A binder for this site on thymidylate kinase from Synergistota has to recognize a helix running into a glycine-rich loop. The helix presents charged and aromatic side chains, while the loop offers mostly backbone, whose polar groups need new hydrogen-bond partners if they are to give up their water.

The target sequence is: MFITLEGIDGCGKSTQARMLYEALGGSRGAVLTREPGGWEGGAALREAVLGGTLRHPWSELFLFLLDRAEHAARVITPALEAGTHVVCERYHDSTLAYQVWGRGMPFGPVRDAALLAAFPKPDVTVLFDIDPELALSRVAKRGKPDAFEGEGLAFMRRICEGYRELASKDMERWLVVECGGRTAEDIFSETRRRLMDKGLAL

The starting binder is a nanobody: EVQLVESGGGVVQPGRSLRLSCAASGFTVSNYEMHWVRQAPGKGLEWIGNILWKGKTYYNPSLKSLVTISRDDSTNTLYLQMNSLRAEDTAIYYCARFNVMRLSLDYWGKGTLVTVSS

Computed backbone of the complex, before any changes:
């Protein structure tokens, strides 16, 4: 099963990804990965896209898509073909949420560009939905922000709207989990149960 | 420098128990998925089990009732408890660290030999 995890920074997504990977048996049951940079050699590409040096929005998009092409070829597709679960932090829906709603890029062209390489489609996408003000306060405690974390509250609100819109149009694939004011364990207990209801064997 | 050092091997009689240790340096064991693997003479590697960063363990189904993996975070040490040892448990026992980026066991100990002999 190809499971993607989505949400703005500060939503606790990486904690939930690690908990799910553990519940699946670790490396014996799943691949734990992320975008951008989720493949050997991806660190330089991650730095280029997140380091705040790019000026053109299409440059960001092309680097995310380049990263996804290598990531899918090296990590995601081989794991799925071997019958291994994939838990991936950020994927196609991050590109739509951040580039379209966040950056104001046109939906049609961005979606069409992201589809040209026939990337694997997620079986389930979990949105960890959180108040952007709470999420931003968590991010601010980490020190130096990346290129997206530095955009501020209005940017984060647009991304949340984007995720909610995407989820509303494909309720069969998406699971929306409210995260504000809850422990990681409580959030995971709900997420685990709802993934099992969609056919994940845990 | 990442280092894993197994100890506690030796000659033991069938039916006895033995605990192996894996002392780690250069990283914190609780931040990594750790594995025990063994190799009997003239055989391939056999996976024994793992321990995940929150302490959950999974075992090779054929060994599940005979082995227990544990971890002492205060000493940065991984353990393998083996019970009811049999001649076929004679092997070199390794601890290893899993690297999620490489999807492989990236650091291995030198191994410790366990000989089960009547």
């Amino acid at each position: 099963m190809f499971i993607t995890l989505e949400g703005i920074d500060g939503c606790g997504k990486s904690t939930q990804a690690r908990m799910l990977y553990e519940a699946l048996g670790g490396s014996r049951g799943a691949v734990l990965t992320r975008e951008p940079g989720g493949w050997e050699g991806g660190a330089a590409l991650r730095e280029a896209v997140l380091g705040g040096t790019l000026r053109h929005p299409w440059s960001e998009l092309f680097l995310f898509l380049l990263d996804r092409a290598e990531h899918a070829a090296r990590v995601i597709t081989p794991a799925l073909e071997a019958g291994t679960h994939v838990v991936c932090e950020r994927y196609h829906d991050s590109t739509l949420a951040y580039q379209v709603w966040g950056r104001g890029m046109p939906f049609g062209p961005v979606r069409d560009a992201a589809l040209l390489a026939a990337f694997p489609k997620p079986d389930v996408t979990v949105l960890f939905d959180i108040d952007p003000e709470l999420a931003l306060s968590r991010v601010a405690k980490r020190g130096k922000p990346d290129a997206f974390e530095g955009e501020g509250l209005a940017f984060m609100r647009r991304i949340c709207e984007g995720y909610r819109e995407l989820a509303s149009k494909d309720m069969e694939r998406w699971l929306v989990v409210e995260c504000g004011g809850r422990t990681a364990e409580d959030i995971f207990s709900e997420t685990r149960r709802r993934l099992m209801d969609k056919g994940l064997a845990l | 420098e990442v280092q894993l050092v197994e100890s506690g091997g030796g000659v033991v009689q069938p039916g006895r128990s033995l605990r192996l240790s894996c002392a780690a340096s250069g990283f914190t064991v609780s931040n990594y998925e750790m594995h025990w693997v063994r190799q009997a003479p003239g055989k391939g590697l056999e996976w024994i089990g793992n321990i995940l960063w929150k302490g959950k363990t999974y075992y090779n189904p054929s060994l599940k009732s005979l082995v227990t993996i544990s971890r002492d975070d205060s000493t940065n040490t991984l353990y393998l408890q083996m019970n009811s040892l049999r001649a076929e448990d004679t092997a070199i026992y390794y601890c290893a660290r899993f690297n999620v980026m490489r999807l492989s066991l990236d650091y291995w100990g030198k191994g410790t030999l366990v000989t089960v002999s009547s």

All structures and binding outcomes described here come from computational prediction, and none has been measured. Residues are numbered sequentially along each chain, without an antibody numbering scheme. Each mutant is made from and compared with the template, meaning the best design so far.

## Mutant 1: H35D and K54Q

The binder's H35, in CDR1, hydrogen-bonds to target S27 in the loop. K54, in CDR2, lies against target E22 on the helix and makes a backbone hydrogen bond to it. With H35D and K54Q, computed binding goes down sharply, and the starting design remains the template. No reliable pose emerges. The edits add a negative charge and remove a positive one, which may be unwelcome near E22, but their effects cannot be separated.

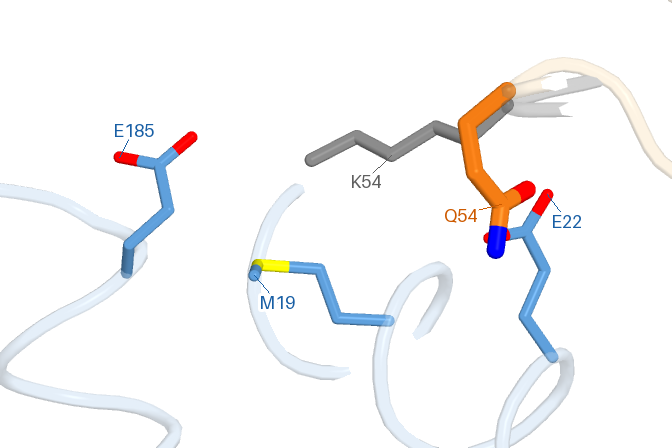
K54Q is laid onto the template's pose near target M19, E22 and E185, with the old side chain gray, the new one orange and target residues blue. Only one of the repeated predictions is pictured each time, with dashes for its possible hydrogen bonds; the text goes by what most predictions agree on, which may be fewer bonds.

## Mutant 2: S30W and Y58W

Tryptophan replaces both S30 in CDR1, which has no lasting target contact, and Y58 in CDR2, which hydrogen-bonds to the backbone of target E22 and A23 and rests on G25. This mutant is a better predicted binder and becomes the template.

W58 keeps the bond to E22 and covers A23 and G25, while binder L52 loses its contact with target G26. W30 finds no steady partner. An indole plausibly suits the end of the helix because it combines a hydrogen-bond donor with a broad face, although W30 could contribute indirectly.

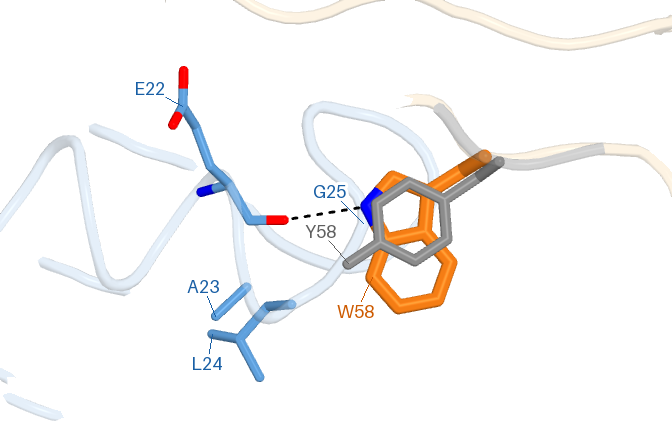
Y58W is shown beside target E22, A23, L24 and G25.

## Mutant 3: K54N and L103G

In the new template, K54 forms a salt bridge with target E185, and L103 in CDR3 sits against target V31 and V75. Shortening both, through K54N and L103G, is predicted to impair binding severely, so neither edit is kept. The binder can no longer be placed with confidence. Asparagine cannot form the ion pair and glycine cannot cover the valines, and either loss might be enough.

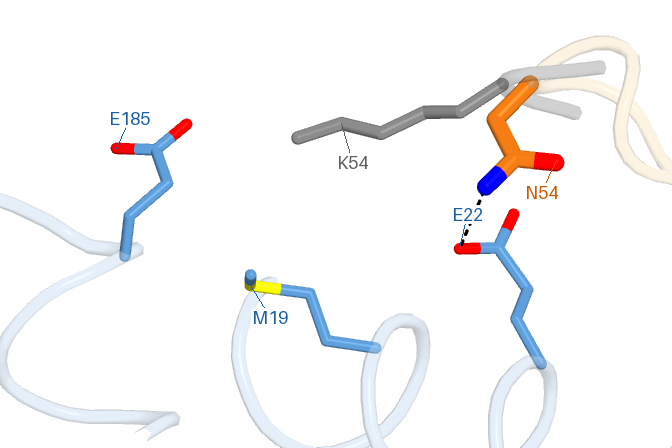
K54N is shown with target M19, E22 and E185.

## Mutant 4: K54Y and M101Q

K54Y puts an aromatic ring in place of the lysine that meets target E22 and E185. M101Q, in CDR3, replaces a methionine lying on target G38 and W39. The result is a much poorer predicted binder, with no dependable pose, and the template stands. Loss of the lysine's charge is a recurring suspect, though the polar glutamine may share the blame.

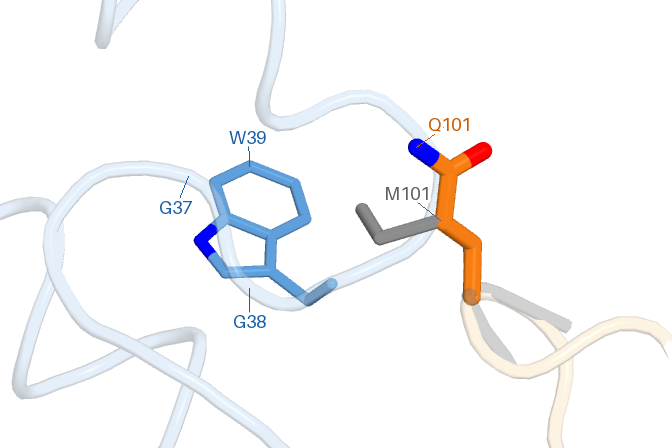
M101Q is overlaid on the template's pose near target G37, G38 and W39.

## Mutant 5: W53E and M101L

W53, in CDR2, spreads across target R18, Y21, E22 and L32. W53E exchanges it for an acid, while M101L keeps a hydrophobic residue at the position facing target G38 and W39. Computed binding goes far down, and the pair is dropped. There is no trustworthy pose to inspect, but W53E is the more drastic change, removing a wide ring and probably bringing like charges together at E22.

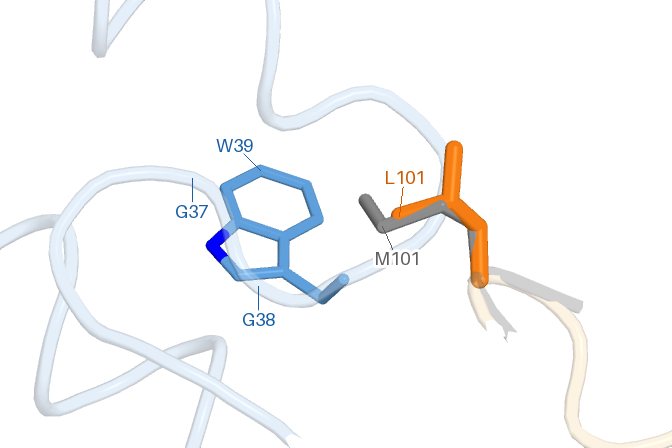
M101L is placed on the template's pose beside target G37, G38 and W39.

## Mutant 6: K54H and V100L

K54H gives target E185 a histidine in place of its lysine partner. V100L enlarges a CDR3 residue that only grazes target Y21 and L32. The mutant is predicted to bind far more weakly and is set aside, its pose unresolved. Histidine is shorter than lysine and mostly neutral, so it is probably a poor substitute in a salt bridge. The leucine may also crowd its neighbors.

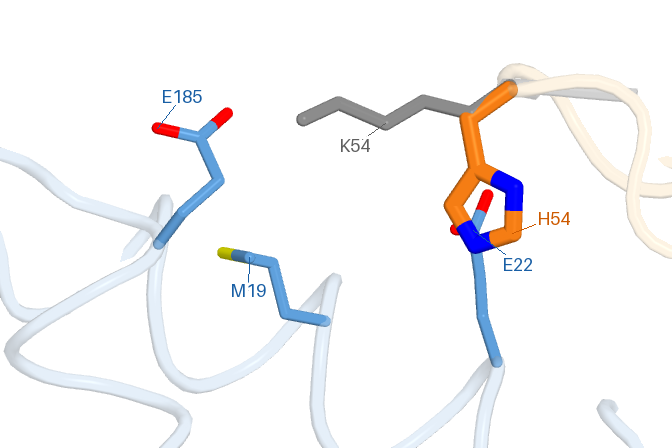
K54H is superimposed on the template's pose with target M19, E22 and E185.

## Mutant 7: E33D and W58Y

E33, in CDR1, hydrogen-bonds to target Y21 and to both the side chain and backbone of S27. E33D shortens it by one carbon, while W58Y returns tyrosine to the position over target A23 and G25. Together they are predicted to impair binding greatly, and the template is retained.

No convincing complex is found. Since tyrosine at 58 supports a pose in the starting design, suspicion falls mainly on the aspartate, which keeps the charge but may lack the reach.

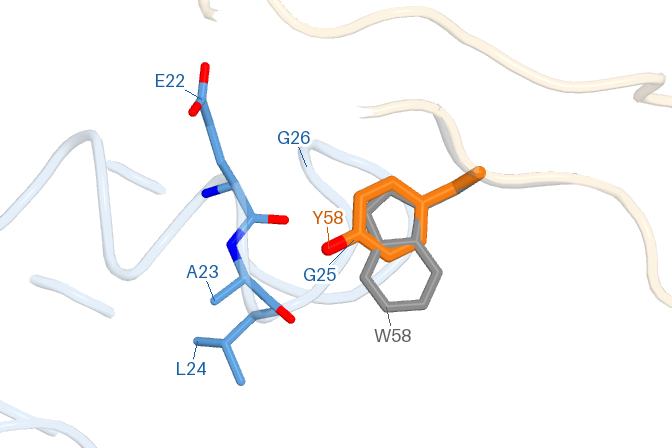
W58Y is laid onto the template's pose along target E22 through G26.

## Mutant 8: M101E and L105F

Both edits lie in CDR3. M101E makes an acid of the methionine on target G38 and W39, and L105F enlarges a residue with no persistent target contact. Computed binding goes up, and both edits join the template.

E101 only brushes target R34, and F105 has no steady contact. Binder V100 now settles against target Y21, while binder R102 loses its packing and salt bridge with target E40. Attraction to R34 or a shift in CDR3 might help, but the contacts do not clearly explain the gain.

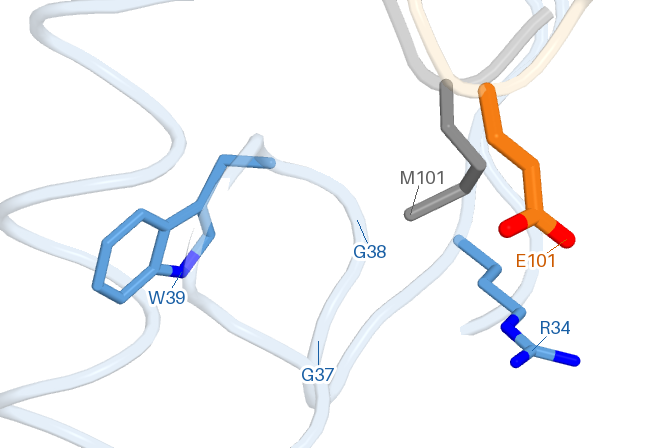
M101E is shown with target R34, G37, G38 and W39.

## Mutant 9: L52M and L103Y

L52M alters a CDR2 leucine resting on target Y21 and E22, and L103Y alters the one on target V31 and V75. This is a poorer predicted binder, and it is not carried forward.

M52 adds a contact with target G26, and binder K56 reaches target E22. However, Y103 keeps only V31, and binder W53 loses both its packing and its backbone hydrogen bond with E22. The longer side chains may nudge the binder out of its best fit, at a cost the added contacts do not repay.

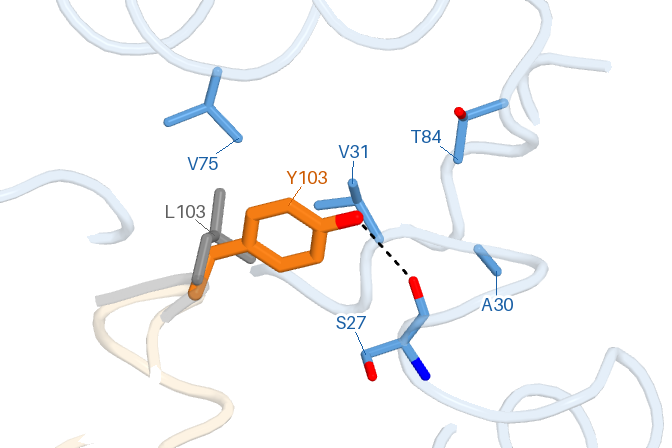
L103Y is shown among target S27, A30, V31, V75 and T84.

## Mutant 10: W53L and K54N

W53L and K54N change neighbors that both hold target E22, with W53 also covering R18 and Y21 and K54 pairing with E185. The mutant is predicted to bind much more weakly, leaving the template in place. Its position on the target is uncertain. Backbone hydrogen bonds could in principle survive both edits, so the likelier loss is the ring surface, the charge or both.

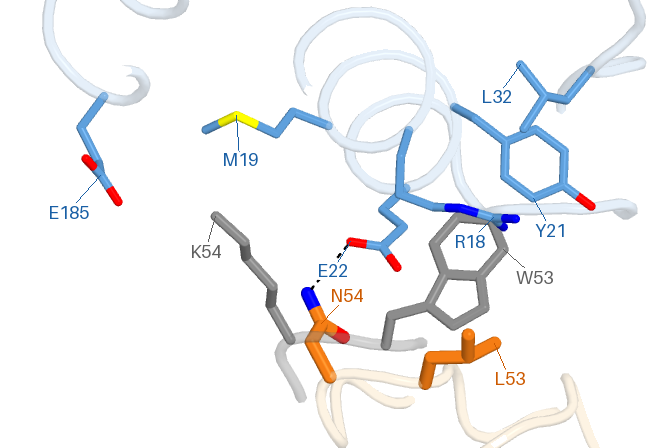
W53L and K54N are shown with target R18, M19, Y21, E22, L32 and E185.

## Mutant 11: N31S and L103V

N31S trims a CDR1 residue in marginal contact with target R18, and L103V trims the leucine on target V31 and V75. Computed binding is essentially unchanged, and the template stays. S31 has no stable contact, while V103 keeps V31 but gives up V75. Unless the edits offset each other, a smaller aliphatic group seems adequate at 103, and N31 seems to matter little.

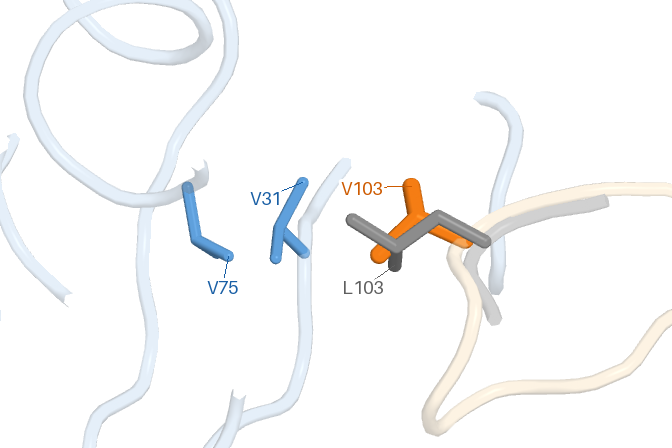
L103V is shown next to target V31 and V75.

## Mutant 12: K54N and W58S

K54N again replaces the partner of target E185, this time with W58S, which removes the ring that covers target G25 and bonds to the E22 backbone. A far poorer predicted binder results, lacking a well-defined pose, and the edits are discarded. Two small polar residues probably leave CDR2 with too little hold on the helix.

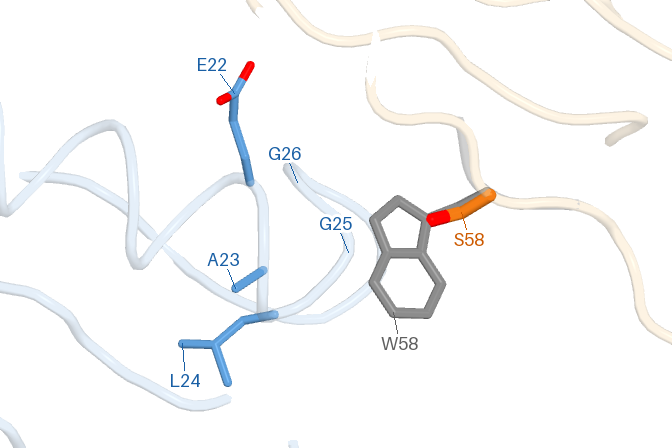
W58S is overlaid on the template's pose along target E22 through G26.

## Mutant 13: E33R and H35V

Binder E33 and H35 both hydrogen-bond to target S27. E33R reverses the charge of one, and H35V makes the other nonpolar. Computed binding goes down steeply, so the template is unchanged. Although no pose is reliable, the likely cost lies at S27, since neither new side chain can accept a hydrogen bond from it.

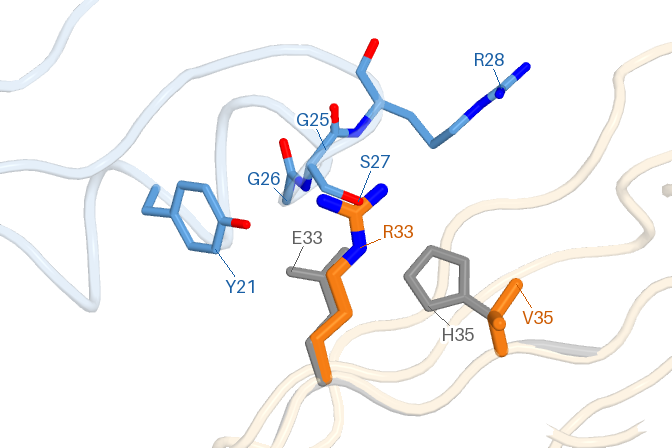
E33R and H35V are placed on the template's pose near target Y21, G25, G26, S27 and R28.

## Mutant 14: H35K and W53F

H35K substitutes a flexible cation for the ring bonded to target S27. W53F puts a smaller aromatic group at the position over target R18, Y21 and E22. The combination is predicted to impair binding heavily and is not adopted. No clear binding mode remains. Lysine may fit poorly beside S27, or phenylalanine may cover too little of the helix.

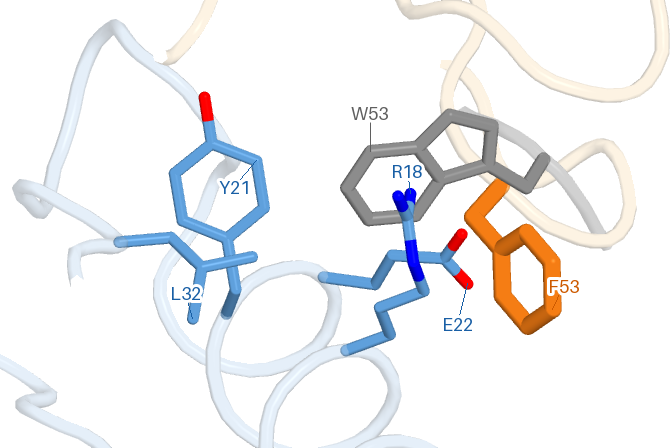
W53F is shown with target R18, Y21, E22 and L32.

## Mutant 15: E33H and L52N

E33H replaces the carboxylate linking target Y21 and S27, and L52N puts an amide in place of the leucine on target Y21 and E22. This mutant is predicted to bind far more weakly than the template, which is kept. The pose is again indeterminate. Histidine probably cannot reproduce glutamate's hydrogen bonds, and asparagine may be a poor partner for the ring of Y21.

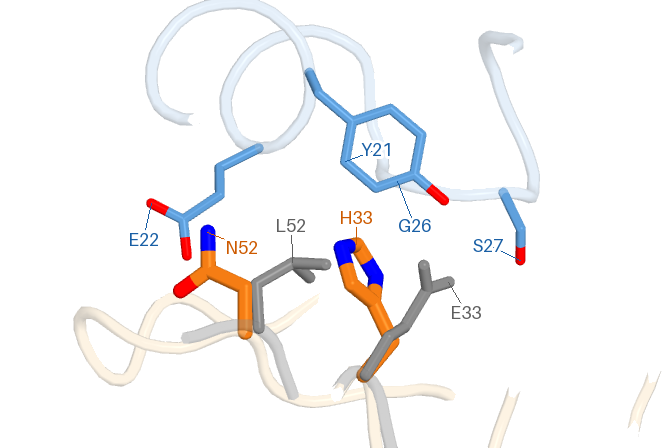
E33H and L52N are superimposed on the template's pose with target Y21, E22, G26 and S27.

## What the target asks of a binder

The best design is mutant 8, a far better predicted binder than the start, with a confidently modelled interface. It carries S30W, Y58W, M101E and L105F.

Its sequence is: EVQLVESGGGVVQPGRSLRLSCAASGFTVWNYEMHWVRQAPGKGLEWIGNILWKGKTWYNPSLKSLVTISRDDSTNTLYLQMNSLRAEDTAIYYCARFNVERLSFDYWGKGTLVTVSS

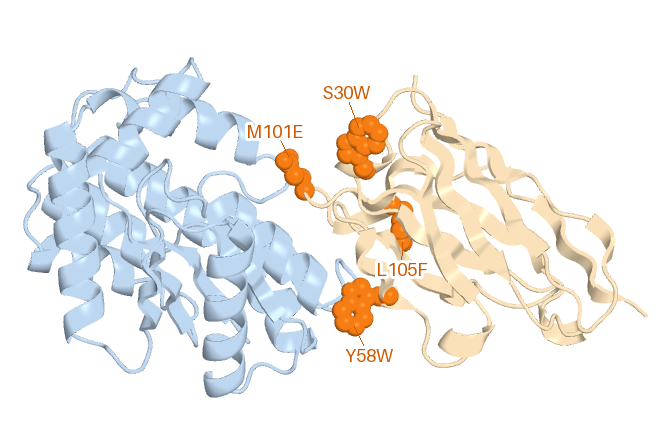
The whole final complex is shown with the target pale blue, the binder pale orange and the side chains that differ from the start as orange spheres.

At the target's loop, the predictions favor polar side chains of suitable reach: glutamate at binder position 33 to link Y21 and S27, and histidine at 35 to meet S27. Binder N50, W47 and F98 also contact this loop but are never varied.

At the helix, they favor leucine at binder position 52, tryptophans at 53 and 58, and lysine at 54 within range of target E185. In CDR3, they favor modest aliphatic groups, with valine at 100 against target Y21 and L32, and leucine or valine at 103 against V31. E101 and F105 are favored as a pair, as is W30 alongside W58, though positions 30, 101 and 105 make little or no direct contact.

Because every mutant carries two edits, these single-position preferences are inferences. The predictions weigh against shortening or replacing E33, exchanging H35, shrinking W53 or W58, removing the charge of K54, and putting glycine or tyrosine at 103.